The target is a DUF3558 domain-containing protein.

Target sequence: MNRSERSGALALALAALLLGCGGPSGREYALPRNFCGVDLPQEDFESLFPAGSKLLIQPSFDDSSAWAGSRYCRIAVDGDDVIRADANGVDSFEGAIVHSDLSVEMDEAEPVEGEFDAFVWPHVAMATAPCHLDSGAGFNTIETLTLALTADSPGDDDESVRVLSELIQPFMAATVEMTACQEGDRQS

Starting minibinder: MSLREMFEELAEELAEEMNAELEEVKILEGRGLLVVKMVFELNEDEIMIIVAEITEEGPKINFFPRPR

The predicted pose of the binder on its target:
């Protein structure tokens, strides 16, 4: 092979690499049609799903009988937990931080405008909504439904905040709808 | 006795009454609110999480039995 042919082959190889065999996803698994069993547009959550080969979602918000509004979702890629979501009846964001072992501070929170009181940090978002449920356990009559979401991707903090800010309000709305919140005592 | 030591003692007493093993006590203080989380192992596959949110108006206590 002479120098001219070697240079031409190298240039074609570089051009092929630059023309981009790597799609942004790098996913060999299919994205789920819903997010944690909740009907959300795939375009709103797709960037939370990293490159990898094997996706496991267990449990999901619709997989088990919820009690007292408690729901849990865990998403793993190649055996690593990459997303967790938790809905429960704690009354405060501080309660949710403690319940879900989140490593965030309320004084660093960025508010998210929308229907519900919501906050975001890099890789974490939370929302609360009024929700009256009588659980029948005596101590688990709830007046508030609290949602916490953690996601390792996107790795960039600003991108993570943007994605989670878009997602938390519709995710909370769907979670409230899925939870048969009662109207309270006045309705009786 | 410190606040942490108080709740650790309470948690150990609850563990004995529940025939459970205490795994964790976590405390967060702030803004007129005290949050205490206690985690108990009920068996190899199940835990009980107790979260108390304590204000001047009193505690609200939630129980969360769940798979590990």
């Amino acid at each position: 092979m002479n120098r001219s042919e070697r240079s031409g082959a190298l240039a074609l190889a570089l051009a092929a690499l630059l023309l981009g065999c790597g799609g942004p996803s790098g996913r060999e698994y299919a994205l789920p049609r819903n997010f944690c069993g909740v009907d959300l547009p795939q375009e709103d959550f797709e960037s939370l799903f990293p490159a990898g080969s094997k996706l496991l979602i267990q449990p999901s918000f619709d997989d088990s009988s919820a009690w007292a509004g408690s729901r849990y979702c865990r998403i793993a890629v190649d055996g690593d937990d990459v997303i967790r979501a938790d809905a429960n009846g704690v009354d405060s964001f501080e309660g949710a931080i403690v319940h879900s072992d989140l490593s965030v501070e309320m004084d660093e929170a960025e508010p998210v405008e929308g229907e519900f009181d919501a906050f975001v940090w890099p890789h974490v978002a939370m929302a609360t909504a009024p929700c009256h449920l009588d659980s029948g356990a005596g101590f688990n009559t709830i007046e508030t439904l609290t949602l916490a979401l953690t996601a390792d991707s996107p790795g960039d903090d600003d991108e993570s905040v943007r994605v989670l800010s878009e997602l938390i309000q519709p995710f909370m709305a769907a979670t409230v709808e899925m939870t048969a919140c009662q109207e309270g005592d006045r309705q009786s | 006795m410190s606040l942490r030591e108080m709740f650790e003692e309470l948690a150990e007493e609850l563990a004995e009454e529940m025939n459970a093993e205490l795994e964790e006590v976590k405390i967060l203080e702030g803004r007129g609110l005290l949050v205490v989380k206690m985690v108990f192992e009920l068996n190899e596959d199940e835990i009980m999480i107790i979260v108390a949110e304590i204000t001047e108006e009193g505690p609200k206590i939630n129980f969360f039995p769940r798979p590990r």

All structures and binding effects described here are inferred by computation rather than measured.

What happens when the starting binder takes L28N in strand 1, L33S in a loop and E53K in strand 3? Predicted affinity is far lower, and the starting design stays the current lead. Both leucines lay against target E94, with L28 also on V98, while E53 hydrogen-bonded to target S92 and the backbone of D91. The mutant has no reliable pose, so lost packing and hydrogen bonds are only a likely explanation.

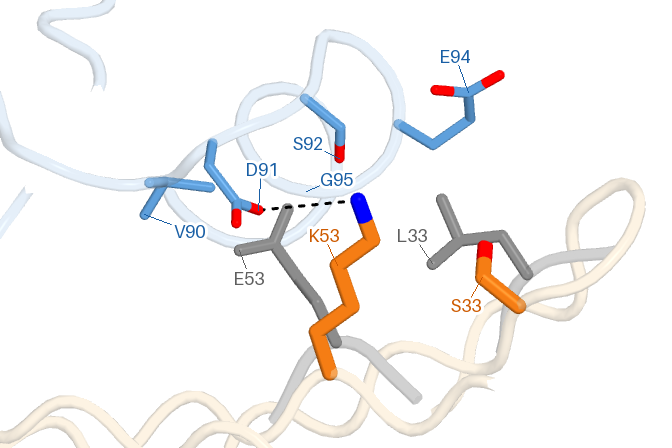
Binder mutations E53K and L33S near target D91, S92 and E94, with old side chains gray, new ones orange and target residues blue. Throughout, dashed lines are the polar contacts of just the one model drawn; the text counts only contacts that most of the models share.

How does the binder fare with R4Q in helix 1 and E57K in a loop? The modelled interaction gets stronger, and this mutant becomes the current lead. Neither position keeps in touch with the target before or after, so contacts do not explain the gain.

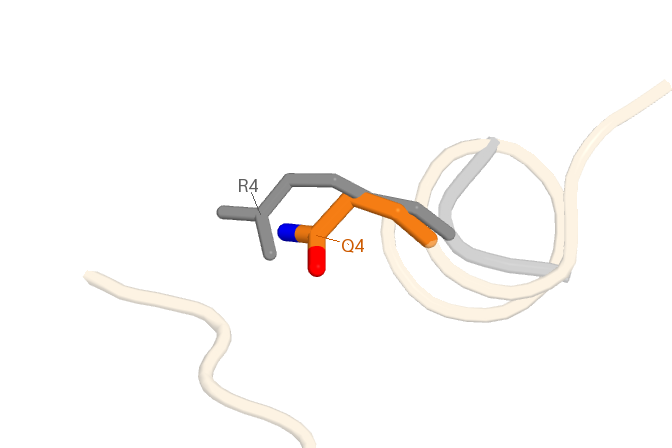
Binder mutation R4Q, with no target residue close enough to show.

What follows from K26R in strand 1 with E53A in strand 3? The pair is predicted to destabilize the complex greatly and is dropped. Binder K26 formed a salt bridge with target D101. Arginine keeps that positive charge, whereas alanine cannot make the side-chain hydrogen bonds of E53. That points to E53A, though the mutant cannot be placed with confidence.

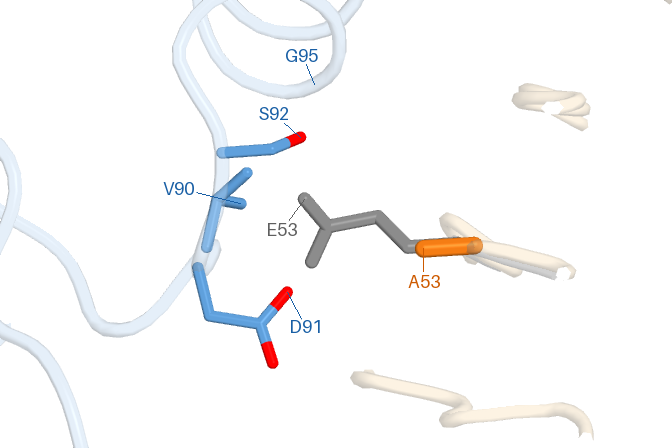
Binder mutation E53A near target V90, D91 and S92.

What do V35Y in strand 2 and F63Q and R66N in strand 4 do together? Predicted affinity is much lower than the current lead's. Binder V35 nestled against the target helix at E94, G95 and V98, F63 rested on target F139, and R66 paired with target D86. The new pose is uncertain, but tyrosine may crowd the helix while the other mutations give up a ring and a charge.

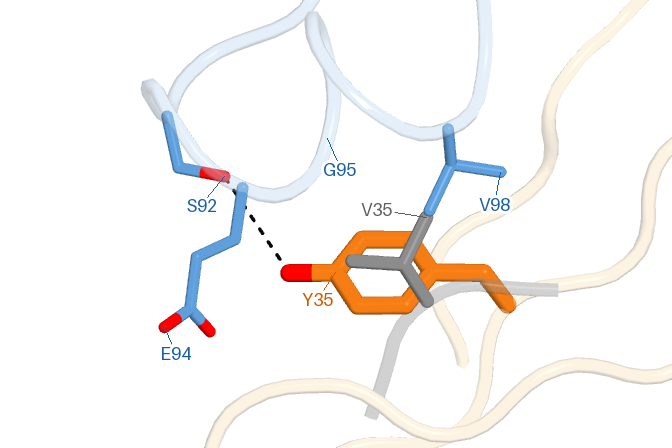
Binder mutation V35Y near target E94, G95 and V98.

How does the complex respond to R31M in a binder loop, with K60L and P67M in strand 4? The modelled interaction gets far weaker, and no clear pose emerges. Of the three original residues, only K60 steadily engaged the target, through a salt bridge with D91 and a hydrogen bond to the G89 backbone. Leucine can make neither, which plausibly explains the loss.

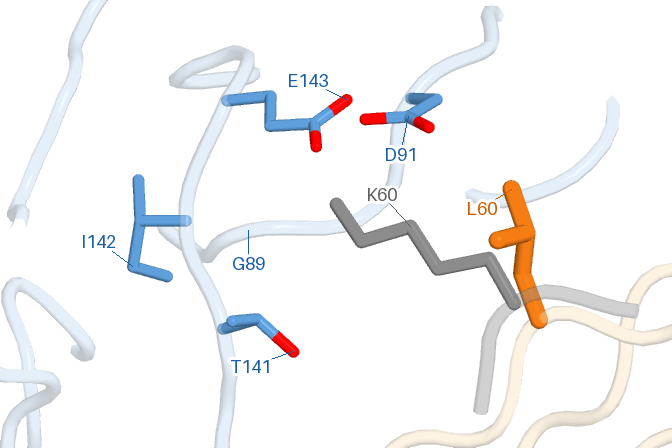
Binder mutation K60L, overlaid on the earlier design's pose near target G89 and D91.

What if K60L comes instead with K26F in strand 1 and R66T in strand 4? Predicted affinity falls far below the current lead's. Binder K26, K60 and R66 formed salt bridges with target D101, D91 and D86, respectively. The mutant finds no dependable position, perhaps because neutral side chains leave these acids without their partners.

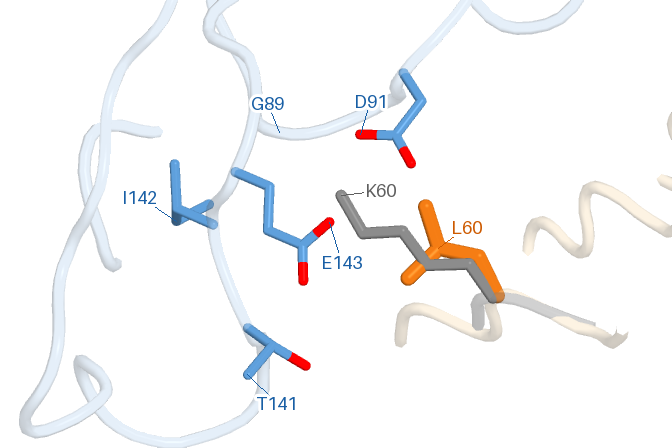
Binder mutation K60L, superimposed on the earlier design's pose near target G89, D91 and T141.

What is the effect of E53Y in strand 3 with F63I in strand 4? This mutant is predicted to destabilize the complex severely, and its placement is unresolved. Tyrosine may not fit where binder E53 hydrogen-bonded to the target's D91–S92 loop. Isoleucine could keep the backbone hydrogen bond from binder position 63 to target N140, but offers target F139 no aromatic partner.

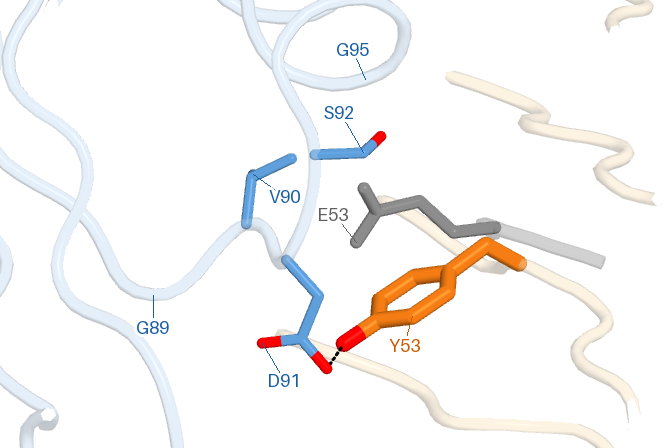
Binder mutation E53Y near target V90, D91 and S92.

How do E24W, K37E and F64L, in strands 1, 2 and 4, compare with the current lead? The modelled interaction gets much weaker, with no trustworthy pose. Binder K37 paired with target D101 and hydrogen-bonded to the backbone of V98 and H99. Glutamate would probably repel D101, offsetting any relief from removing the binder's nearby E24. Leucine may also cover target N88, V90 and H99 less well than F64 did.

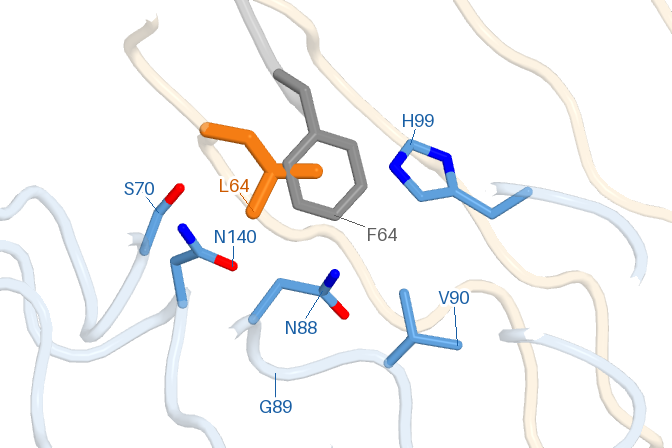
Binder mutation F64L near target N88, V90 and H99.

What comes of combining L28F, E53K and P65I, in strands 1, 3 and 4? Predicted affinity is far lower, so the current lead stands. Binder L28 lay on target E94 and V98, and P65 only grazed target W67; the new contacts cannot be established. E53K might look attractive beside the negative target D91, but lysine cannot accept hydrogen bonds as glutamate does, which may matter more than charge.

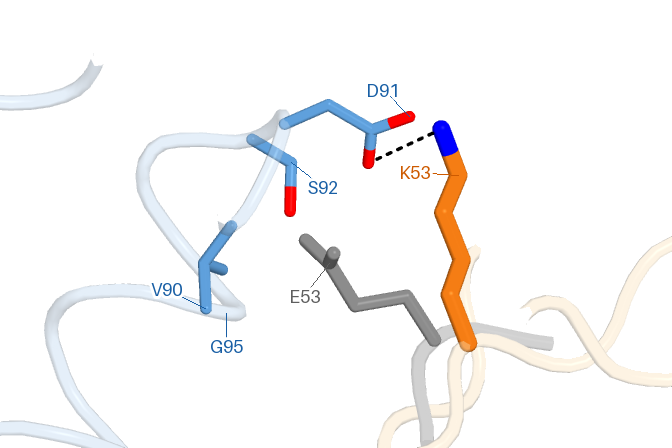
Binder mutation E53K near target V90, D91 and S92.

What about G30T in a loop, with N62K and P67R in strand 4? The set is predicted to stabilize the complex, and all three mutations join the current lead. Binder K62 keeps the contact N62 had with target N140, adding a salt bridge to D91 and a hydrogen bond to the G89 backbone. Meanwhile binder K60 loses its own G89 bond and its packing against D91. Binder T30 just brushes target E94, R66 now rests on target Y72, and position 67 still makes no lasting contact. The longer, charged K62 seems the likeliest contributor, though it is not tested alone.

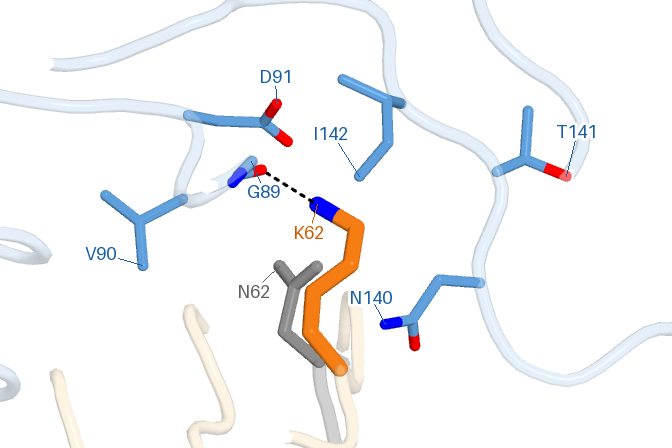
Binder mutation N62K near target G89, D91 and N140.

What results from G32N in a loop, with M38F and F40V in strand 2? Predicted affinity is higher, making this mutant the current lead. None of these positions steadily touches the target in either design, but binder I49 in strand 3 now meets target H99. An indirect adjustment of the binder's sheet is one possible reason.

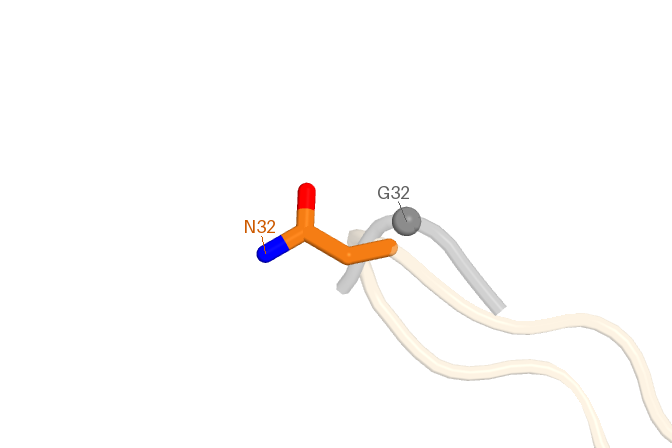
Binder mutation G32N, with no target residue near enough to draw.

How does the binder do with E24L, K37L and E53F, in strands 1, 2 and 3? The modelled interaction gets far weaker, and the binding arrangement is unclear. Removing E24 takes a like charge away from target D101, but hydrophobic side chains cannot replace K37's salt bridge to that residue or E53's hydrogen bonds to target D91 and S92. Those losses probably dominate.

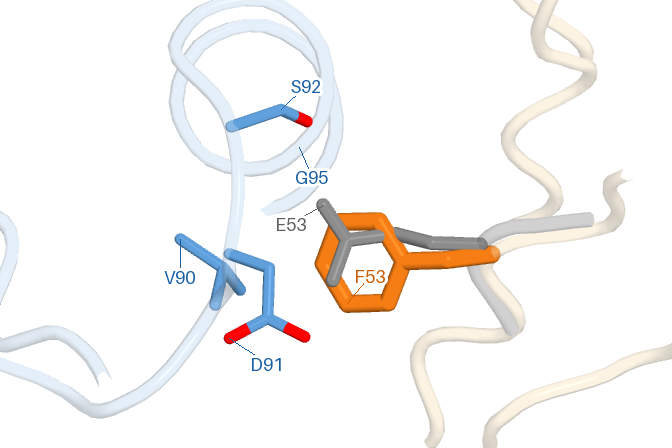
Binder mutation E53F, overlaid on the earlier design's pose near target V90, D91 and S92.

What changes with E24N in strand 1 and K62Y in strand 4? Predicted affinity is much lower than the current lead's. Binder Y62 lies against target G89 and V90 but lacks the lysine's bonds to G89 and D91 and its contact with N140. Binder N24 skims target D101, and F64 gains contact with target S70. The new packing apparently cannot replace the polar bonds, although E24N may share the blame.

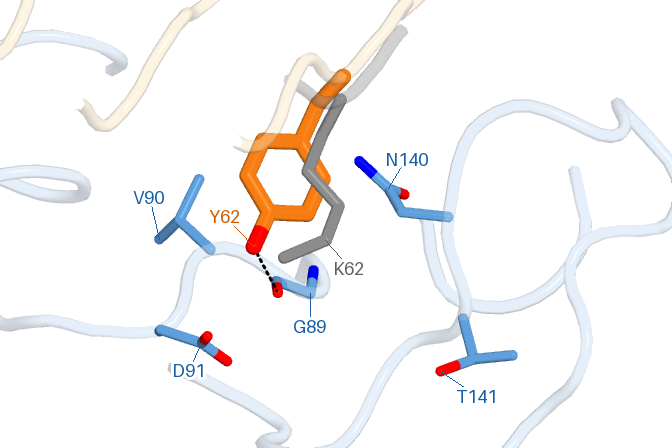
Binder mutation K62Y near target G89, V90 and D91.

Where do K26L in strand 1, L33F in a loop and P65D in strand 4 leave the design? They are predicted to destabilize the complex sharply and are discarded. Leucine cannot keep K26's salt bridge to target D101, phenylalanine adds bulk where L33 met target E94, and aspartate puts charge where P65 lay on target W67. Without a credible pose, any of these could be responsible.

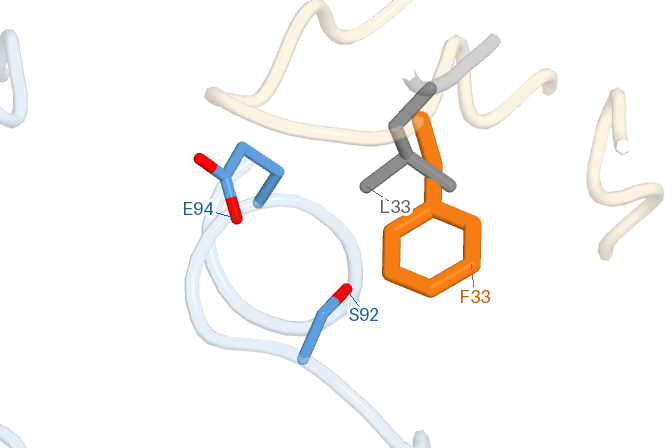
Binder mutation L33F, laid over the earlier design's pose near target S92 and E94.

What happens if T30G in the loop and K62N in strand 4 restore the original residues? Predicted affinity is lower, and the current lead is kept. Binder position 30 loses its faint touch on target E94, and N62 retains only the contact with target N140. Binder K60 regains its hydrogen bond to target G89 and its packing on D91, but K37 and I49 no longer pack against target H99. This supports T30 and K62 as a pair without separating them.

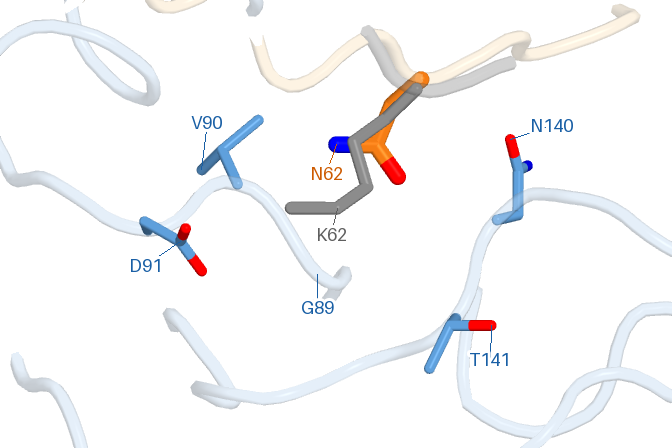
Binder mutation K62N near target G89, D91 and N140.

The best design overall carries R4Q, G30T, G32N, M38F, F40V, E57K, N62K and P67R. Its predicted affinity is far higher than the starting binder's, and its interface is modelled with confidence.

Final sequence: MSLQEMFEELAEELAEEMNAELEEVKILETRNLLVVKFVVELNEDEIMIIVAEITEKGPKIKFFPRRR

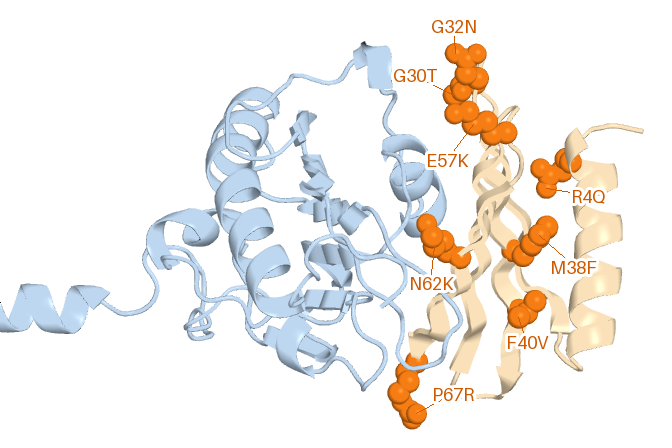
The whole final complex, with the target pale blue, the binder pale orange and the mutated side chains as orange spheres.

Against this target, the predictions favor a sheet that presents positive side chains to the target's aspartates: binder K26 and K37 for D101, K60 and K62 for D91, and R66 for D86. They also favor glutamate at binder position 53, hydrogen-bonding to the target's D91–S92 loop despite the like charge. Aliphatic binder residues L28, L33, V35, I49 and V51 cover the target helix, while the binder's aromatic F63 meets target F139 and its F64 meets target N88, V90 and H99.

Because the mutations come in groups, each single-position preference is an inference. The predictions argue against neutralizing or reversing those positive charges, replacing E53 with lysine, alanine or an aromatic residue, putting bulky rings at binder positions 28, 33 or 35, and removing the rings at 63 and 64.